# Shaping a minibinder for a bdelloid RING-type domain-containing protein

How do you cover an oily surface while satisfying the charges around it? That is the problem at this site on a RING-type domain-containing protein from Bdelloidea, where helices and loops expose hydrophobic side chains bordered by lysines and arginines.

Target sequence: MHRYRDTQIFKKKSGQKIACPKCGLAGMKDDACTHMTCPTCSQLWCYFCGKKVEDCERARDGTNGIFDHNHNWNCNPNRCPMYFTQICDIDDRWPDDEEQCLVMFHRNRSLCLLREVYQKLGKERMDELDHHFNIISTCGFTLEEILNEDLTLIKYPDNIERSDDE

Starting binder, 80 residues: MSRRERREEAEALAERILDRSKVLIERDPGLAEFIITLLKVLMDQYAARGDDDDATDEFLRRLGEARDNLEAFIERQRRR

A model of the two together, with the target as the first chain:
Amino acid sequence: MHRYRDTQIFKKKSGQKIACPKCGLAGMKDDACTHMTCPTCSQLWCYFCGKKVEDCERARDGTNGIFDHNHNWNCNPNRCPMYFTQICDIDDRWPDDEEQCLVMFHRNRSLCLLREVYQKLGKERMDELDHHFNIISTCGFTLEEILNEDLTLIKYPDNIERSDDE
Amino acid sequence: MSRRERREEAEALAERILDRSKVLIERDPGLAEFIITLLKVLMDQYAARGDDDDATDEFLRRLGEARDNLEAFIERQRRR
Repeated sequence: MHRYRDTQIFKKKSGQKIACPKCGLAGMKDDACTHMTCPTCSQLWCYFCGKKVEDCERARDGTNGIFDHNHNWNCNPNRCPMYFTQICDIDDRWPDDEEQCLVMFHRNRSLCLLREVYQKLGKERMDELDHHFNIISTCGFTLEEILNEDLTLIKYPDNIERSDDE
Repeated sequence: MSRRERREEAEALAERILDRSKVLIERDPGLAEFIITLLKVLMDQYAARGDDDDATDEFLRRLGEARDNLEAFIERQRRR
């Protein structure tokens, strides 16, 4: 049995929280980067968007593999940063510490998921459901955060030209 | 609170969540996907806290089993 703490916050969180898109098992992550290699099926995938490398938007003339998915990520919203710590270069809401970046990333994901439930189920039914689970209070989210917070994951500067790889 | 007591409370909490989920889904199967989403949120938030103890490990493990059981239940419904 893998101890949650021995694979530590970064790797354990990335591997256990988002399953490999091919086989469903938690993958391993290199140090600071968003590239994942599943230890069971060897699938390369991006932790940031959750997609297999073959399903990721990639640079047309890149060297293949998941690195093409990161090429010019800062001006292509469908591509992902290779490292979480790169995001603060263009969006000053993001910290420059990897652990804090992961906390922020997963918080954003959780709020998006909760907002979707509220939208689909409705406030009255969601509140009734949460009486059984106390998820909102356990997570420490307020209704204002769930319904109204700006959940834009990366805010690109207004003057960014989108890059074509042609 | 002792390490054993925290572990026992975490185990009991996970079991209550699973039992409540089964009852709710039996009465309204359409809730299954929402309950799975709530479990994902709960697991994400507990793992993000980074607590280094057996209680957190056991809680996450049991919630993962509950999620897997509910996903299998939904899959069986779709094949009908």

All structures and binding effects here are computed; none is measured in a laboratory. Each trial mutates the incumbent, the best design so far.

## Trial 1: E33I and L38M

What do isoleucine and methionine bring to binder helix 2?

Prediction: Computed binding goes down. Binder E33 only grazes target K120, and I33 finds no steady partner. M38 keeps target L129 and I135 but trades oily M126 for charged D130 as the pose shifts. That may be a poorer match, though neither mutation is isolated.

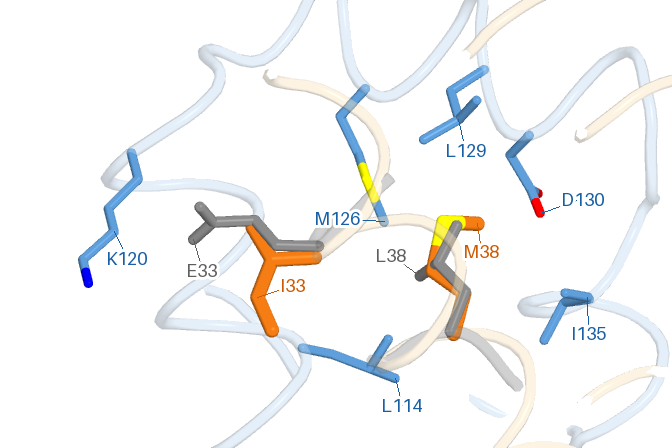
E33I and L38M near target K120, M126 and L129, with old side chains gray, new ones orange and target residues blue. Dashes in these pictures mark polar contacts in a single prediction; the text counts only contacts that most of the models share.

## Trial 2: V41G

What happens with glycine in helix 2?

Prediction: The variant scores far below the incumbent. Binder V41 nestles against target S110, L113 and L114, whereas G41 yields no reliable pose. Glycine removes that packing and may loosen the helix.

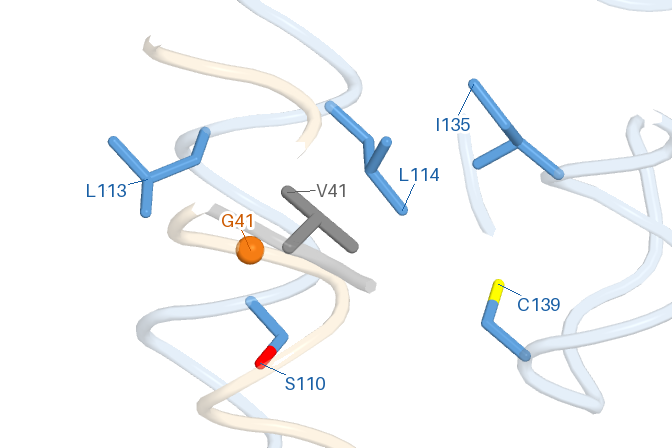
V41G beside target S110, L113 and L114.

## Trial 3: I17F and G64T

How do phenylalanine in helix 1 and threonine in helix 3 fare?

Prediction: Computed binding goes up, and both mutations are carried forward. Binder F17, like I17, meets target F133, now pairing two aromatic rings. T64 reaches target G24, where glycine had no steady contact. Either could contribute.

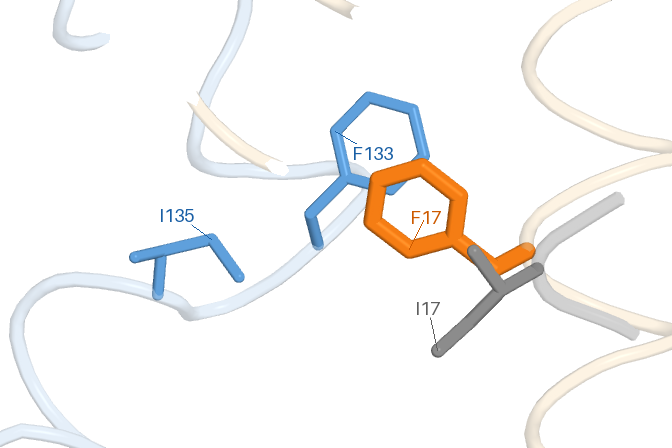
I17F near target F133 and I135, with the old binder overlaid on the new pose.

## Trial 4: R20K

Does it matter which positive residue helix 1 carries here?

Prediction: Computed binding is about unchanged, and R20 stays. Binder R20 hydrogen-bonds to the backbone of target H132 and leans on F133. K20 lacks that bond but rests against both residues, which may compensate.

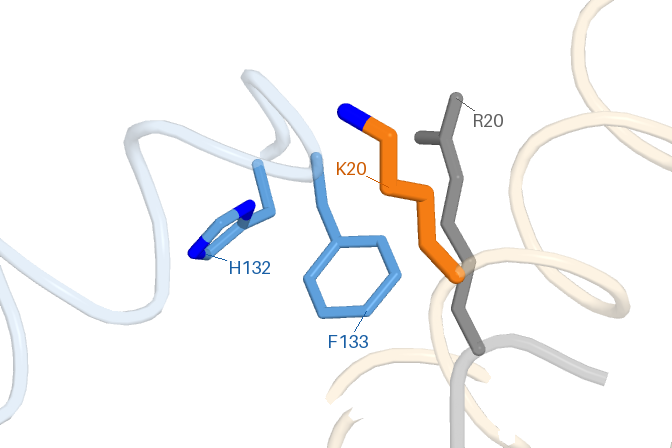
R20K beside target H132 and F133.

## Trial 5: V41I

What does one extra carbon do in helix 2?

Prediction: It is predicted to weaken binding. Binder I41 keeps target L113, L114 and I135 but loses S110, and binder Q45 loses its hydrogen bond to that serine. Space here may be tight.

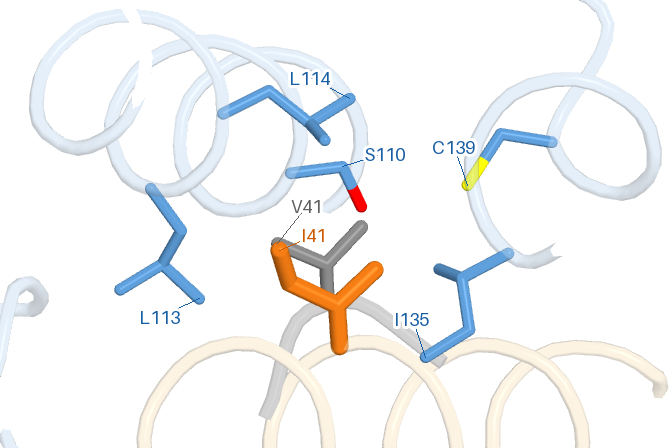
V41I among target S110, L113, L114 and I135.

## Trial 6: F34M

What if a flexible chain replaces a ring in helix 2?

Prediction: The variant scores below the incumbent. Binder M34 retains target V117, K120 and L121 and adds E116. However, the pose shifts and binder L31, I35 and L38 each lose a hydrophobic partner, perhaps outweighing the contacts gained.

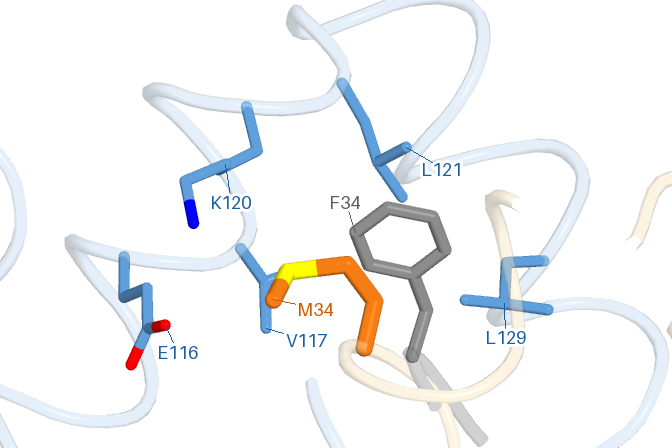
F34M near target E116, V117, K120 and L121.

## Trial 7: F17I and A48R

What follows when helix 1 regains isoleucine and helix 2 takes arginine?

Prediction: Computed binding goes down. Binder positions 17 and 48 still touch target F133 and H106 respectively, but the pose moves, and the salt bridge from binder D52 to target K12 disappears. Either mutation could be responsible.

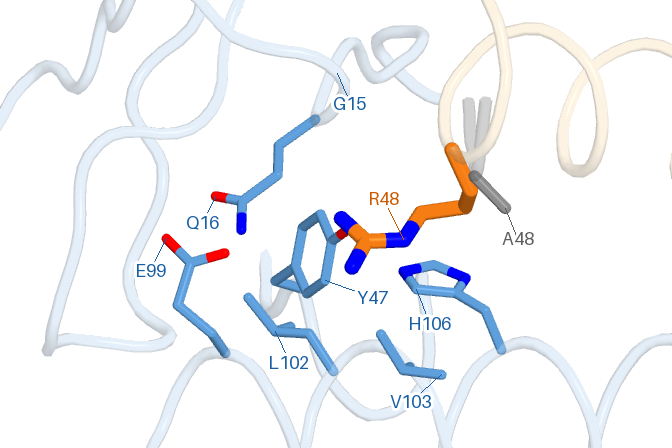
A48R near target G15, Q16 and H106.

## Trial 8: L42M and A47K

How do two longer side chains suit helix 2?

Prediction: Together they are predicted to weaken binding. Binder M42 keeps target I135 and adds T138. Binder A47 shares a backbone hydrogen bond with target K17, while K47 instead touches G15 in a shifted pose. Losing that bond may contribute.

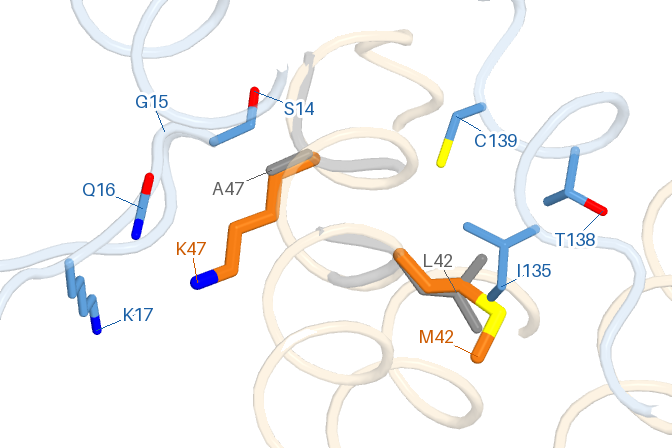
L42M and A47K near target G15, K17 and T138, with the old binder overlaid on the new pose.

## Trial 9: F17I

What does this helix 1 reversal do alone?

Prediction: It scores below the incumbent. Both side chains meet target F133, but with isoleucine the pose shifts and binder R20 leaves F133. This isolates a benefit of F17, plausibly from its broad aromatic face.

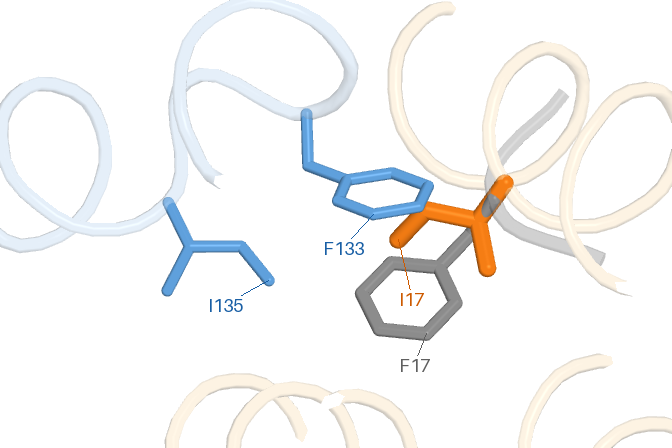
F17I near target F133 and I135, with the old binder overlaid on the new pose.

## Trial 10: R20K and F34L

What if lysine in helix 1 accompanies leucine in helix 2?

Prediction: Computed binding goes down sharply. Binder K20 again lacks the bond to target H132, while L34 keeps target V117, K120 and L121. Binder L31 loses target L121. Since R20K alone is neutral, F34L or the combination seems responsible, though the contacts hardly explain so large a drop.

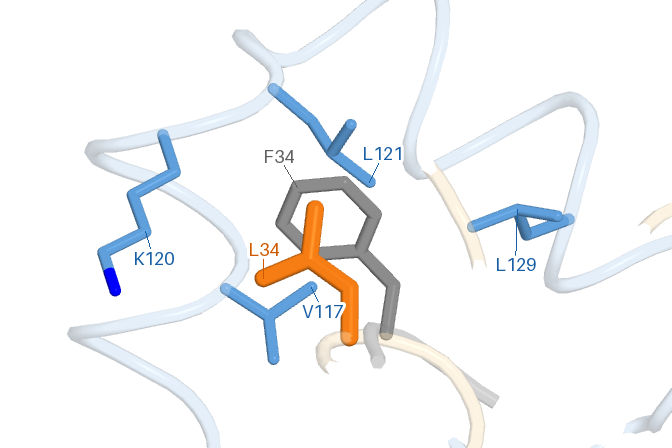
F34L beside target V117, K120 and L121.

## Trial 11: L24P

How does helix 1 respond to proline?

Prediction: The variant scores far below the incumbent. Binder L24 lies against target H132 and F133, but P24 gives no dependable pose. Proline lacks leucine's reach and a backbone hydrogen-bond donor, so packing and helix may both suffer here.

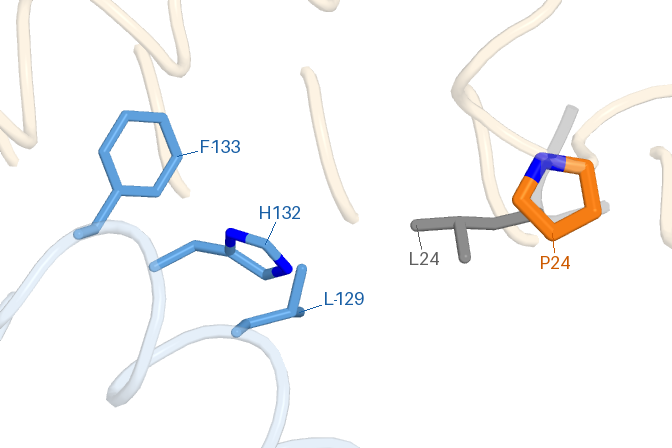
L24P near target L129, H132 and F133.

## Trial 12: L38R

What does a positive charge do midway along helix 2?

Prediction: It is predicted to weaken binding greatly. Binder L38 sits among target M126, L129 and I135, and the R38 variant cannot be placed with confidence. Burying a charge among those oily groups is probably costly.

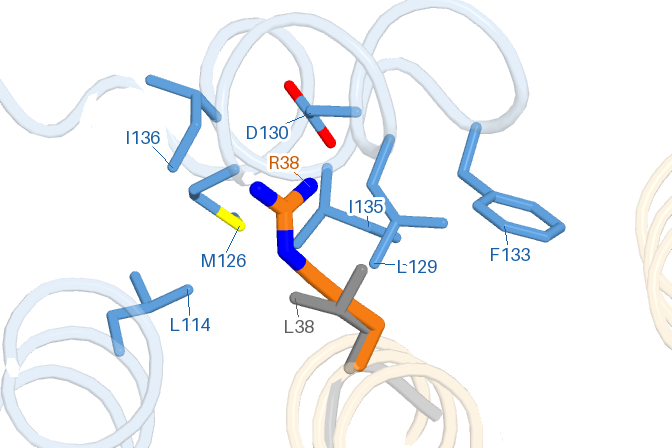
L38R near target M126, L129 and I135, with the variant overlaid on the earlier pose.

## Trial 13: K40Y and V41S

How do two hydroxyl-bearing residues fare in helix 2?

Prediction: The variant scores about level with the incumbent and is not kept. Binder position 40 only brushes the target either way. S41 gives up target I135 but keeps L113 and L114 and hydrogen-bonds to S110, possibly offsetting its smaller oily surface.

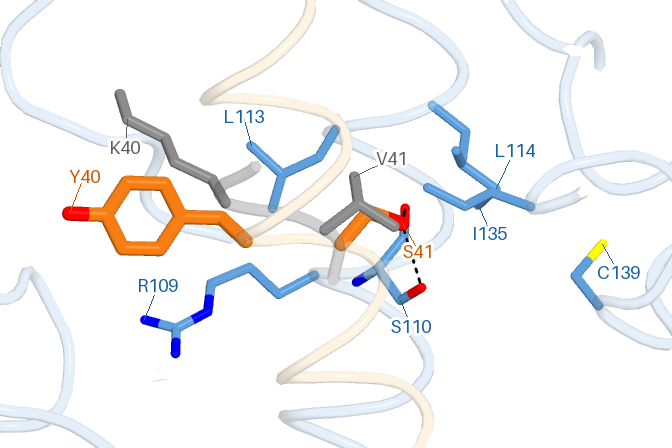
K40Y and V41S near target S110, L113 and L114.

## Trial 14: F34P

How does helix 2 respond to proline?

Prediction: Computed binding goes up, and P34 joins the incumbent. It keeps target K120 and L121 but releases V117. Binder L38 gains target V117 and I136 while losing M126. A compact, rigid residue early in the helix may seat it in a way flexible methionine and leucine cannot. Contacts alone do not settle this, since F34M repacks L38 similarly.

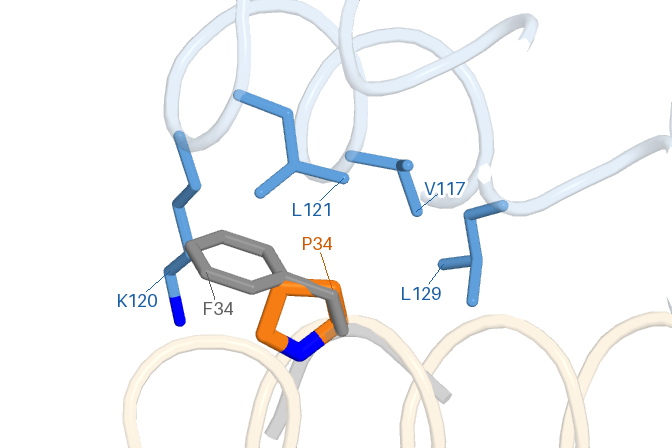
F34P beside target V117, K120 and L121.

## Trial 15: L39F and A48R

What comes of adding bulk at two helix 2 positions?

Prediction: The pair scores far below the incumbent. Binder position 39 has no steady partner before or after. A48 skims target G15, Q16 and K17, whereas R48 skims H106, R107 and F141. The pose shifts and binder helix 3 loses contacts with target P21 and C23, which may explain the drop.

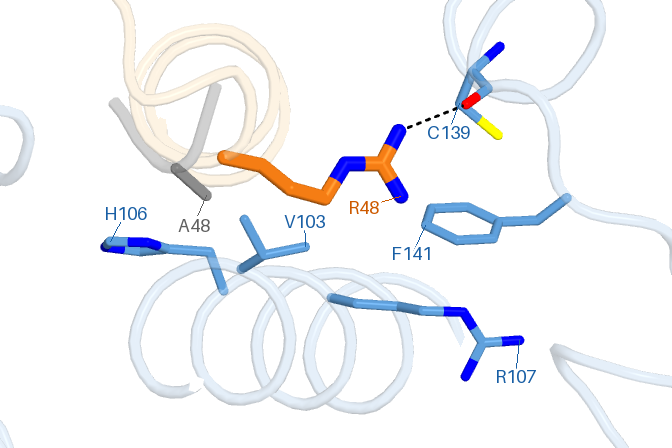
A48R near target H106, R107 and F141, with the old binder overlaid on the new pose.

## Trial 16: A48R and D51E

What if that arginine comes with a longer acid in the following loop?

Prediction: Computed binding goes down steeply. Binder R48 only grazes target G15, S110 and F141, and neither acid at 51 makes a lasting contact. Binder L31 loses target L121, but the size of the effect is unexplained.

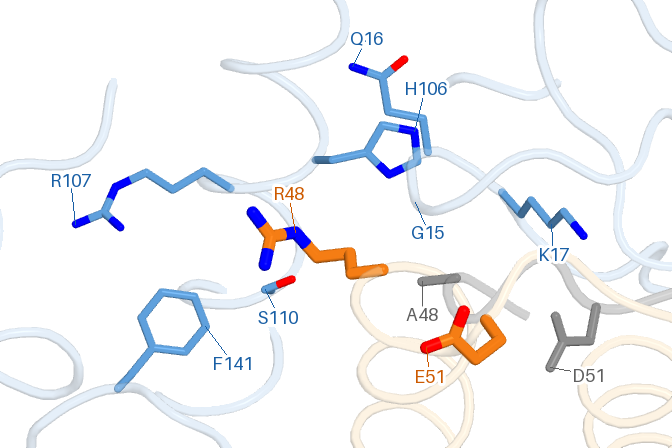
A48R and D51E with target G15, S110 and F141.

## Trial 17: A72E

Does a new negative charge on helix 3 matter?

Prediction: Computed binding holds about steady, and A72 stays. Neither side chain engages the target, so the charge probably faces water.

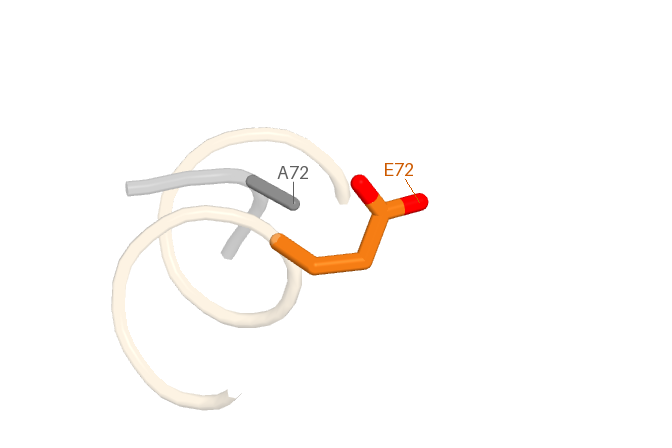
A72E, with no target residue close enough to draw.

## Trial 18: A48R and L63M

How does arginine in helix 2 combine with methionine in helix 3?

Prediction: The pair is predicted to weaken binding. Binder R48 presses against target Q16, which alanine only skims, while position 63 remains without a steady partner. These contacts offer no clear cause.

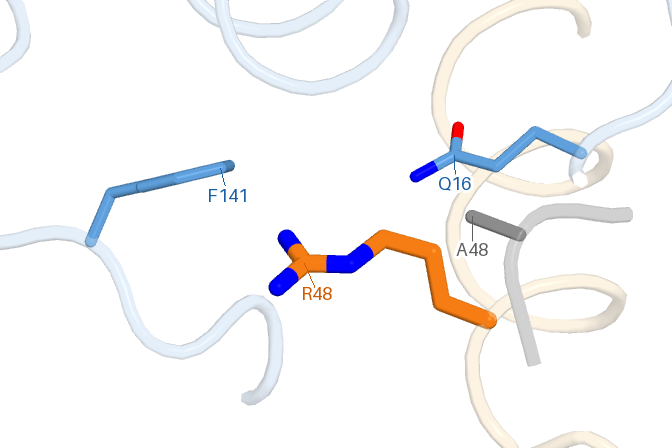
A48R near target Q16 and F141, with the old binder overlaid on the new pose.

## What this target wants from a binder

The best design carries I17F, F34P and G64T, and it scores above the start with a confidently predicted interface.

Final sequence: MSRRERREEAEALAERFLDRSKVLIERDPGLAEPIITLLKVLMDQYAARGDDDDATDEFLRRLTEARDNLEAFIERQRRR

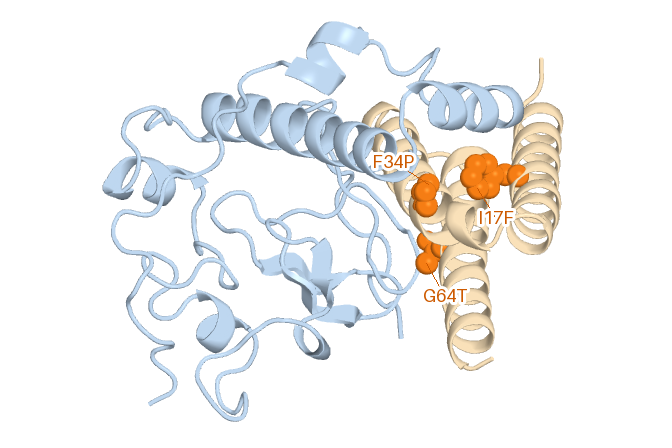
The final complex, with the target pale blue, the binder pale orange and side chains that differ from the start as orange spheres.

The predictions favor a hydrophobic center: aromatic binder F17 against target F133, binder L24 against target H132 and F133, and binder L38 among target V117, L129, I135 and I136. At binder position 34 they prefer proline, then phenylalanine, over methionine or leucine. Position 41 suits a small side chain against target L113 and L114, either valine or, alongside K40Y, serine.

At the modelled rim, binder D28, E33 and D44 form salt bridges with target R125, K120 and R109 respectively, and binder T64 touches target C23, though none is tested alone.

The predictions disfavor proline at binder position 24, arginine at 38, and glycine or isoleucine at 41. Every variant with A48R also scores lower, perhaps because the nearby target surface is already positive, but that mutation always comes with another.